Substitutions in a nanobody against a Spiroplasma BspA family protein

The target is a BspA family leucine-rich repeat surface protein from an unclassified Spiroplasma, possibly one domain of it: MWQGPSQFNQDLSTWDVSRVTSMLSVFAGATSFNGNISNWDVSNVTDMLSMFNGSLKFDQDLSKWNVSNVRSVGGMFAGASSFNGNISTWDVSNVRSMSGMFTGCFLFNRDLSNWNVSSVEDMVGTFANTLAFNQDLSTWDVSTNVRIMTGMFAGSVLFDQDLSKWDVSNVLDHTHFAVGSAISNSNKLPKFKNFFINNTI

The starting nanobody, numbered sequentially along its chain, is: QVQLVESGGGLVQPGGSLRLSCVDSRSISSNFIANWYRQAPGKERELVAALDSGGVTVYADSVKGRFTISRDNAKNTVYLQMRDLKPEDTAVYYCNLLDLRDPGNFPWGQGTQVTVSS

Predicted complex (target, then binder):
Amino acid sequence: MWQGPSQFNQDLSTWDVSRVTSMLSVFAGATSFNGNISNWDVSNVTDMLSMFNGSLKFDQDLSKWNVSNVRSVGGMFAGASSFNGNISTWDVSNVRSMSGMFTGCFLFNRDLSNWNVSSVEDMVGTFANTLAFNQDLSTWDVSTNVRIMTGMFAGSVLFDQDLSKWDVSNVLDHTHFAVGSAISNSNKLPKFKNFFINNTI
Amino acid sequence: QVQLVESGGGLVQPGGSLRLSCVDSRSISSNFIANWYRQAPGKERELVAALDSGGVTVYADSVKGRFTISRDNAKNTVYLQMRDLKPEDTAVYYCNLLDLRDPGNFPWGQGTQVTVSS
Repeated sequence: MWQGPSQFNQDLSTWDVSRVTSMLSVFAGATSFNGNISNWDVSNVTDMLSMFNGSLKFDQDLSKWNVSNVRSVGGMFAGASSFNGNISTWDVSNVRSMSGMFTGCFLFNRDLSNWNVSSVEDMVGTFANTLAFNQDLSTWDVSTNVRIMTGMFAGSVLFDQDLSKWDVSNVLDHTHFAVGSAISNSNKLPKFKNFFINNTI
Repeated sequence: QVQLVESGGGLVQPGGSLRLSCVDSRSISSNFIANWYRQAPGKERELVAALDSGGVTVYADSVKGRFTISRDNAKNTVYLQMRDLKPEDTAVYYCNLLDLRDPGNFPWGQGTQVTVSS
């Protein structure tokens, strides 16, 4: 596993990562990294937890990545404030955790409507502090396995999509689900059950 | 456990200046994104300024050029320097420090009132 220094920005485009199974924190804290890794063969990777956490300059097109074996993307782009790379094509059907995946991605606004999120269990803070994000997620099936949506859209100031038809009957914790978002205190919110008193929307 | 305390609000004339402070009981480090929000009476809470862990800032259009967000990690403090204040800036101001390692933890303080009299 590679964890480069905060100023790491080496061109890694010719590296053979085809046998790698874990990308855990590989570029975490690599604040200057924006190397071209768009053609990496990540098809054997099962773990991308925190891969670009705090990679402030990272903004590469990842649309050719085969992530179909990935089970965790928790914190993957957390704090990657320049990131708006194309990931619309990703097969995330095996992902179980999206906790913090785009937390603090100030510029991120890619279409995720075709993502199959039905295996996801945890969406804590997934889009928290995304300042540009406003893509339609109404087609997401969150009914099967999602149990936690704490802060999912907290501080997503432009997010104004209608989530009122989401089946959130199994969500146990939705504290601060959309505080500071454009859907806060609106009829666009999911119809959460009242498992916890004092939830803020 | 986590305590966030905003201060520095008050009554000010149009064109005046205030500097808001936010002190966090956690040690502020490169893993934090700092935010200032405000909520005017009868309105929703809105983002005023954001500061990422590398020093990149984002401002609401209504405050660009007038407000500056900054932090002093040694003092565990985040600041909002407000200049050229206008009556429409009247609101309760809240800070939020988001820990990238704990993305579901969104602590809020009681806020600090800024009133700009016309």

Every structure and binding outcome here comes from computation, not from experiment.

1. We begin with D52A+V58I, in CDR2, which is predicted to diminish binding. D52 hydrogen-bonds to target S81 and rests against target F106, whereas alanine keeps only the F106 contact. I58 meets target F106 and L131 just as valine does. The missing bond is a likely cause, although framework E44 also loses its bond to target N185.

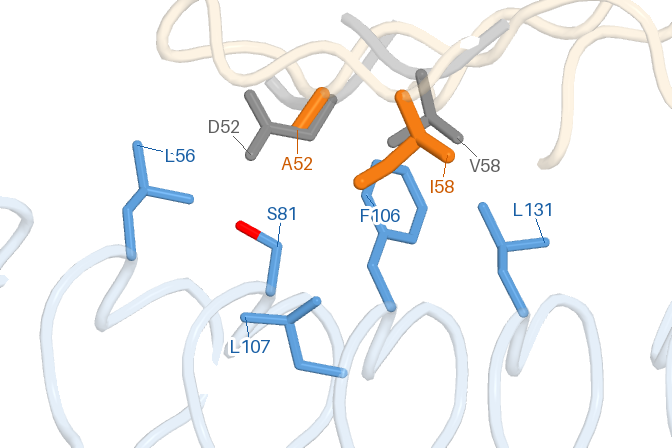
D52A+V58I is shown near target S81, F106 and L131, with old side chains gray, new ones orange and target residues blue. Here and below, any dashes link polar atoms that lie close in one sampled model; some don't hold up in repeat predictions, and the text doesn't count them.

2. Next comes D52L+N96S, far inferior by the score. Leucine cannot make the bond from D52 to target S81, while N96, in CDR3, only grazes target N129 to begin with. The variant cannot be placed reliably on the target, so its new contacts are unknown. The starting design remains the current lead.

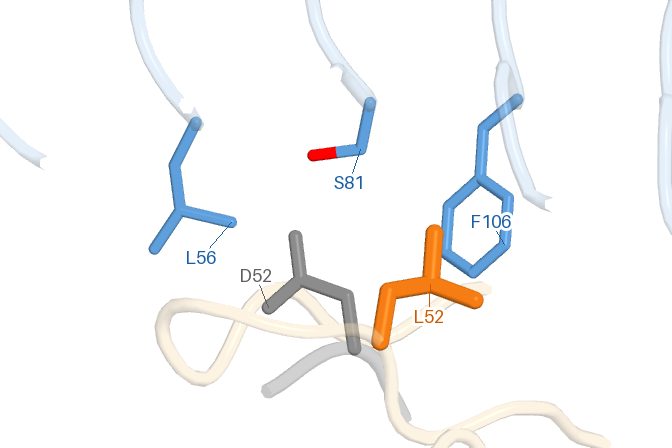
D52L is laid onto the earlier design's pose, beside target L56, S81 and F106.

3. G104R, in CDR3, is predicted to boost binding. The glycine hardly reaches target V124 and T150, but arginine lies against V124, so its long side chain probably covers unused surface. Elsewhere, binder V56 picks up target F106, and binder P103 leaves target T103. This variant becomes the current lead.

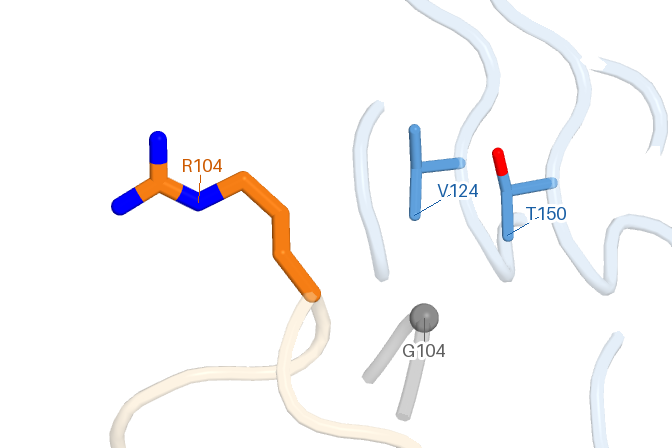
G104R is shown with target V124 and T150.

4. R104W+F106Y, both in CDR3, is predicted to diminish binding sharply. Tryptophan gives up target V124 for a hydrogen bond to target S99, while tyrosine keeps the phenylalanine's contacts with target A128 and A154. Leaving V124 or pushing a hydroxyl into a nonpolar patch could each be costly, and this round cannot separate them.

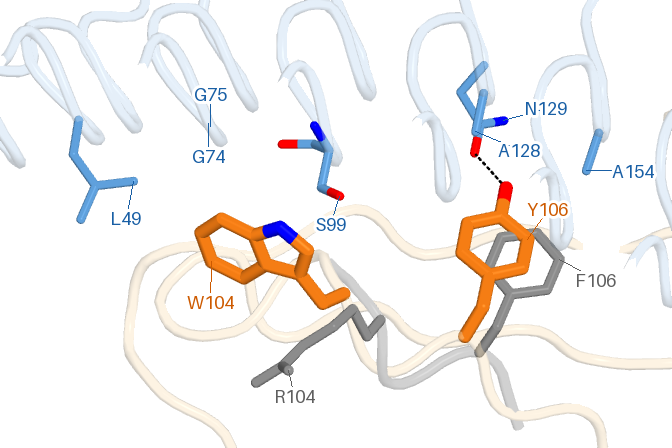
R104W+F106Y is shown with target S99, A128 and A154.

5. By the score, the CDR3 substitution L100R is inferior. Leucine lies over target A78 and G79 while its backbone bonds to target N53. Arginine adds hydrogen bonds to N53 and trades G79 for target G54. Those bonds must compete with water, and apparently do not repay the loss of leucine's nonpolar fit.

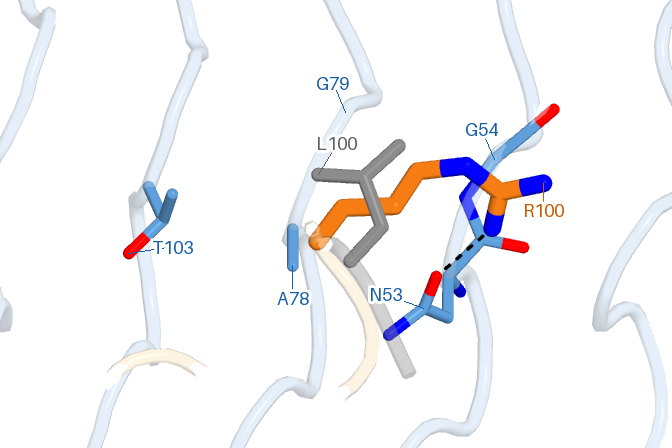
L100R is shown with target N53, G54, A78 and G79.

6. With I33V+L100I, binding is predicted to diminish. In CDR1, the shorter valine leaves target T103 and G104 for target F106. I100 keeps the backbone bond to target N53 and the contacts with target A78 and G79. The visible change is at position 33, but isoleucine's different branching may matter too.

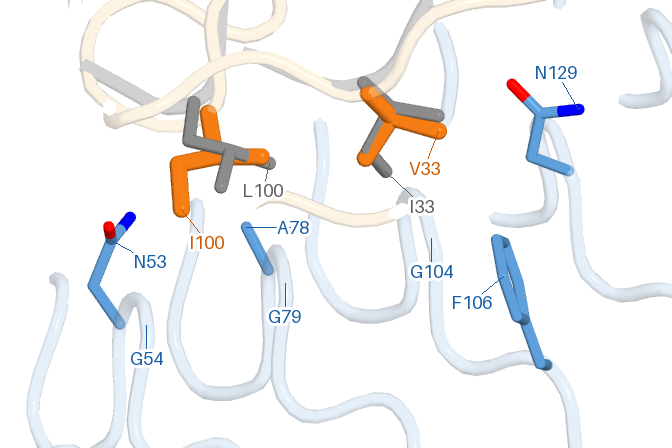
I33V+L100I is shown with target N53, A78, G79, G104 and F106.

7. A50Y+V58I, in CDR2, scores as far inferior and yields no dependable binding pose. A50 sits just at the edge of target F106 and N129, and V58 covers target F106 and L131. Since V58I still allows a pose in round 1, crowding by the bulky tyrosine is the likelier problem.

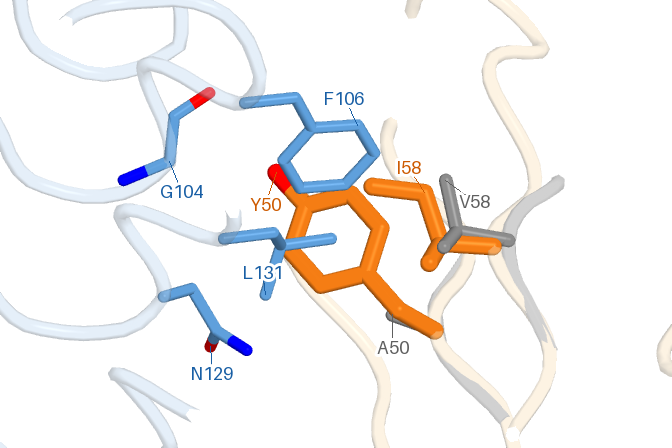
A50Y+V58I is laid onto the earlier design's pose, near target F106, N129 and L131.

8. G54W+P103N is predicted to diminish binding greatly. In CDR2, tryptophan spreads across target T31, G54, L56 and G79, where glycine only brushes L56. In CDR3, asparagine keeps proline's contact with target S99 but loses target G100. Binder D52, L98 and L100 also shed contacts, suggesting that the added bulk or a looser loop disturbs the wider fit.

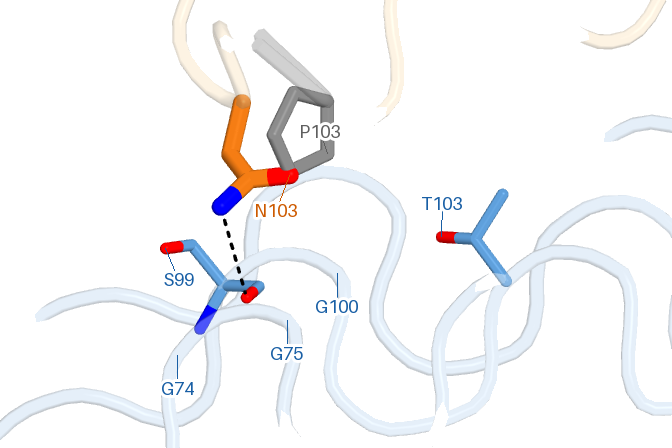
P103N is shown with target S99, G100 and T103.

9. The score makes I33T+V58P far inferior to the current lead. The smaller, polar threonine loses target T103 and G104, and proline holds target F106 but lets go of target L131. Both substitutions remove packing, and proline may also distort its strand, so either could be responsible.

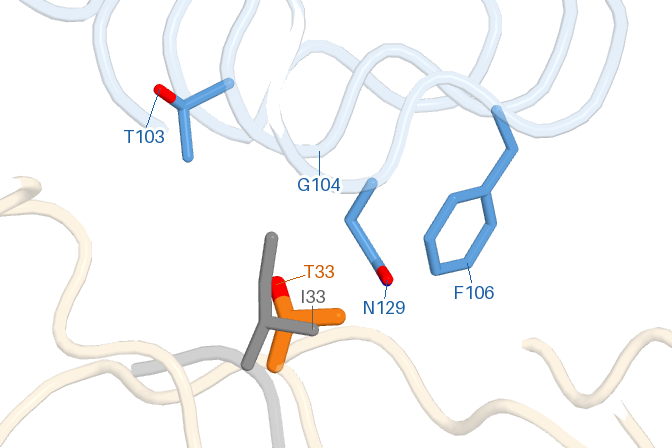
I33T is shown with target T103, G104, F106 and N129.

10. D52L+G54W, in CDR2, is predicted to diminish binding severely. No trustworthy complex emerges, so we can reason only from the old contacts. Leucine removes the hydrogen-bonding partner of target S81, and tryptophan replaces a flexible glycine near target L56. Each substitution has already appeared in another strongly disfavored pair.

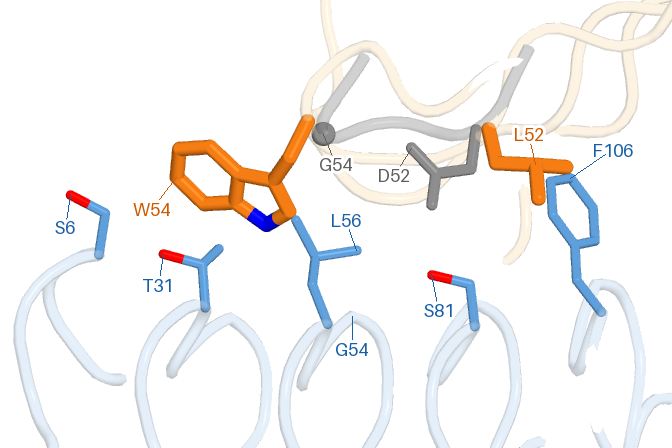
D52L+G54W is laid onto the earlier design's pose, near target L56, S81 and F106.

11. L98S+F106Y, in CDR3, is far inferior by the score. Serine replaces leucine's packing against target T103 and N129 with a hydrogen bond to N129. Tyrosine loses target A128 and A154 and finds no stable partner. The new polar bond is probably poor compensation for so much lost packing.

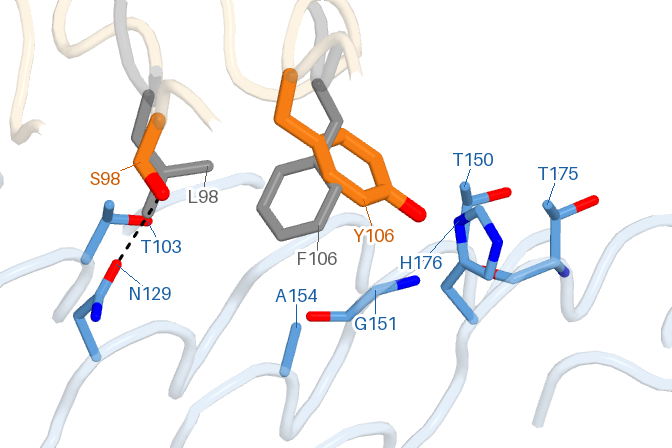
L98S+F106Y is shown with target T103, N129 and A154.

12. On its own, N35S in CDR1 is predicted to diminish binding sharply. Asparagine hydrogen-bonds to target N129, which the shorter serine scarcely reaches. Framework Y37 bonds to N129 instead, but binder I33, E44 and V56 each lose packing. The asparagine's reach seems to help seat the whole binding face.

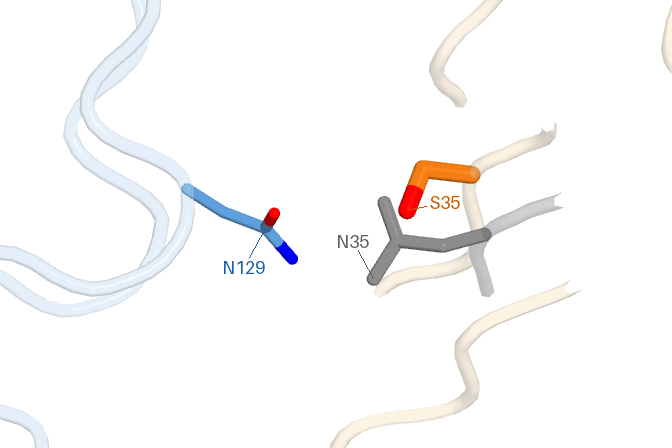
N35S is shown with target N129.

13. L100G+R104Y comes out inferior by the score. Glycine gives up target A78 and G79, and its backbone bond moves from target N53 to S50. Tyrosine leaves target V124 for S97, S99 and D122, hydrogen-bonding to S97. These new contacts apparently fail to replace what leucine and arginine supply.

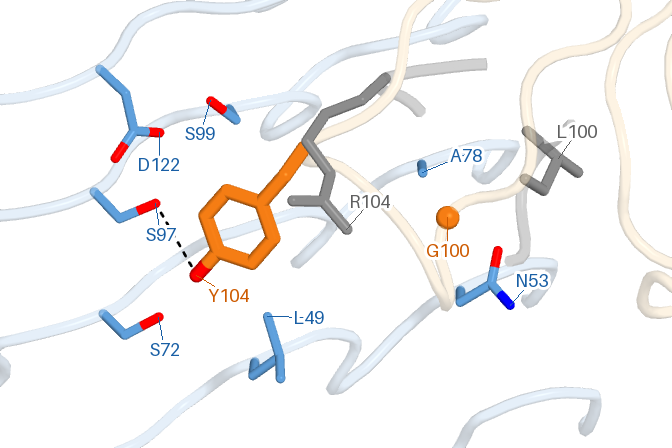
L100G+R104Y is shown with target N53, A78, S97, S99 and D122.

14. L98I+R101F, in CDR3, is superior by the score. R101 has no lasting contact, whereas phenylalanine settles against target N53. Isoleucine keeps target T103 but loses target N129, and binder F106 slips off target A154. The new aromatic contact is a plausible source of the gain, though neither substitution is tested alone. Both pass into the current lead.

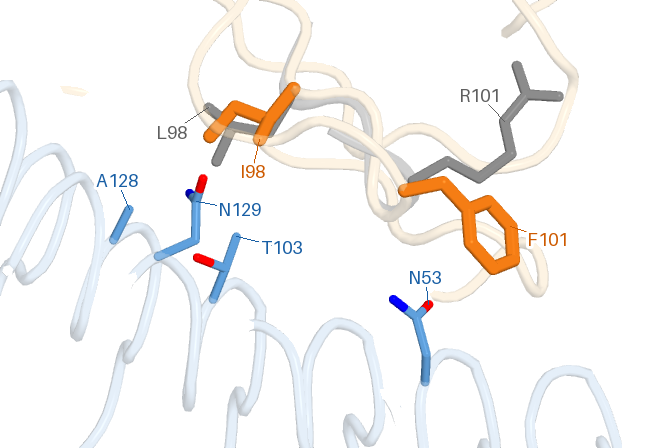
L98I+R101F is shown with target N53, T103 and N129.

15. L100V is predicted to diminish binding. Valine preserves the backbone bond to target N53 and the contact with target A78, but no longer reaches target G79. Being nonpolar is evidently not enough here, and leucine's length and shape seem to count.

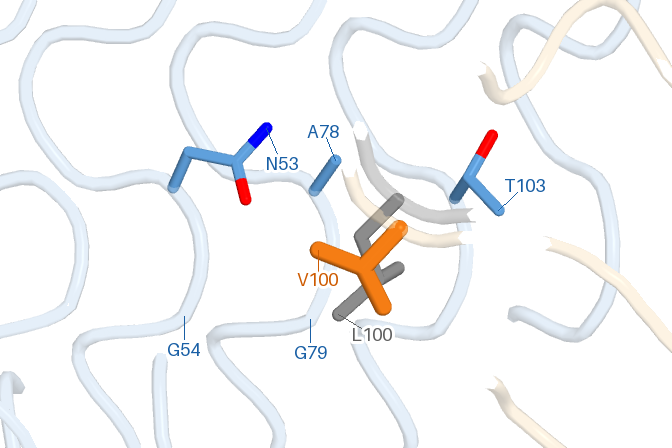
L100V is shown with target N53, A78 and G79.

16. G54K+L100H scores as far inferior. Lysine leans on target L56, which glycine only skims. Histidine retains leucine's contacts with target N53, A78 and G79 and adds a hydrogen bond to N53. The contacts do not explain the loss, though burying polar groups or sacrificing glycine's backbone freedom might.

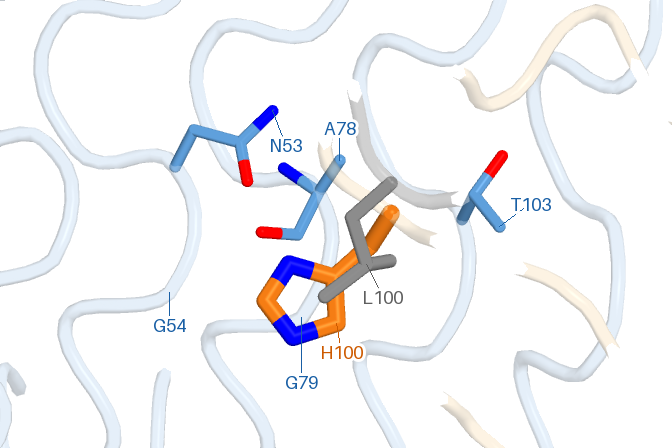
L100H is shown with target N53, A78 and G79.

17. S53Q+V58K, in CDR2, is predicted to boost binding. Serine hardly meets target L56, but the longer glutamine rests on it and hydrogen-bonds to the backbone of target G79. Lysine keeps valine's contacts with target F106 and L131, presumably through its hydrocarbon stem, while binder I98 loses target T103. Glutamine's reach may explain the gain, but the pair shares the credit, and both are kept.

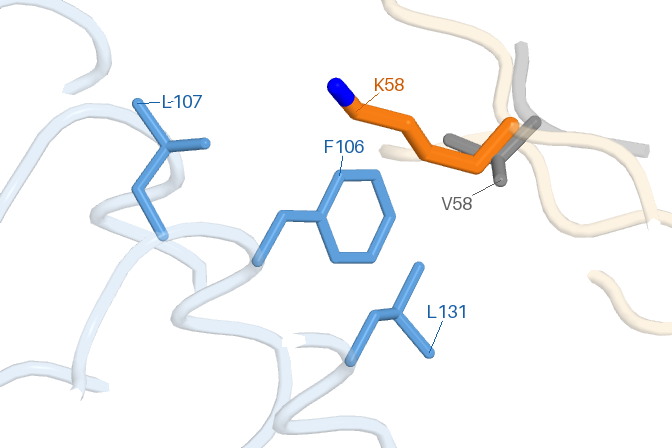
V58K is shown with target F106, L107 and L131.

18. With N35D, binding is predicted to diminish greatly. Aspartate still hydrogen-bonds to target N129, so that contact alone does not explain the result. Binder Y37 and F106 lose target V179 and T150, respectively, as other contacts form. A negative charge may be costly in this sheltered spot, and the current lead keeps its asparagine.

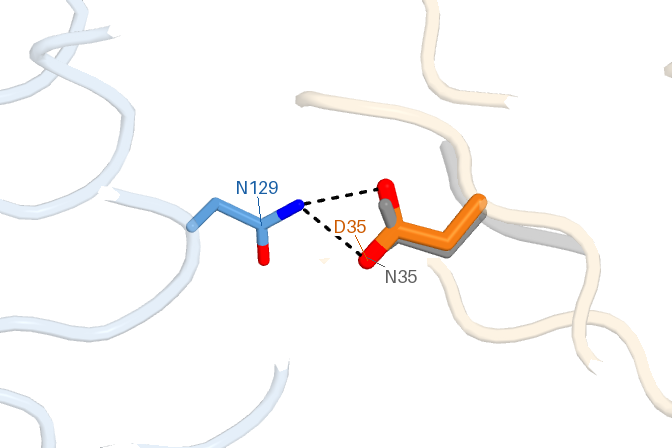
N35D is shown with target N129.

The best design carries S53Q+V58K+L98I+R101F+G104R, is far superior to the start by the score, and has a confidently predicted interface. Its sequence is: QVQLVESGGGLVQPGGSLRLSCVDSRSISSNFIANWYRQAPGKERELVAALDQGGVTKYADSVKGRFTISRDNAKNTVYLQMRDLKPEDTAVYYCNLIDLFDPRNFPWGQGTQVTVSS

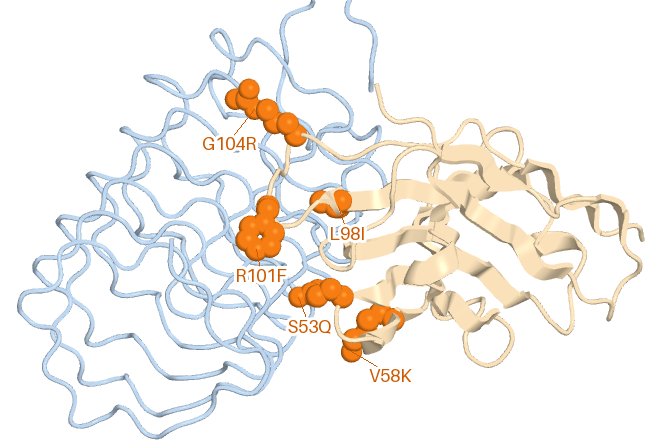
The final complex is shown with the target pale blue, the binder pale orange and the side chains that differ from the start as orange spheres.

So what does this target want from a binder? In CDR1, the predictions favor a neutral amide at 35, bonded to target N129, and isoleucine at 33 against target T103. In CDR2, they favor D52 bonded to target S81, a long polar Q53 reaching target L56 and G79, and a side chain at 58 that spans target F106 and L131. The framework takes part too, with Y37, R45 and W108 around target V179, L47 on target V157, and E44 bonded to target S184 and N185.

In CDR3, the predictions favor a branched nonpolar residue at 98, leucine at 100 over target A78 and G79, an aromatic ring at 101 against target N53, proline at 103 and phenylalanine at 106. Arginine at 104, the only gain shown by a lone substitution, lies on target V124 and forms a salt bridge with target D122 in the final model.

The clearest things to avoid are shortening or charging binder N35 and replacing binder L100. Paired substitutions also warn, less directly, against removing binder D52, adding bulk at 50 or 54, and placing tyrosine at 106. Extra hydrogen bonds alone do not ensure better predicted binding, especially when they cost existing packing.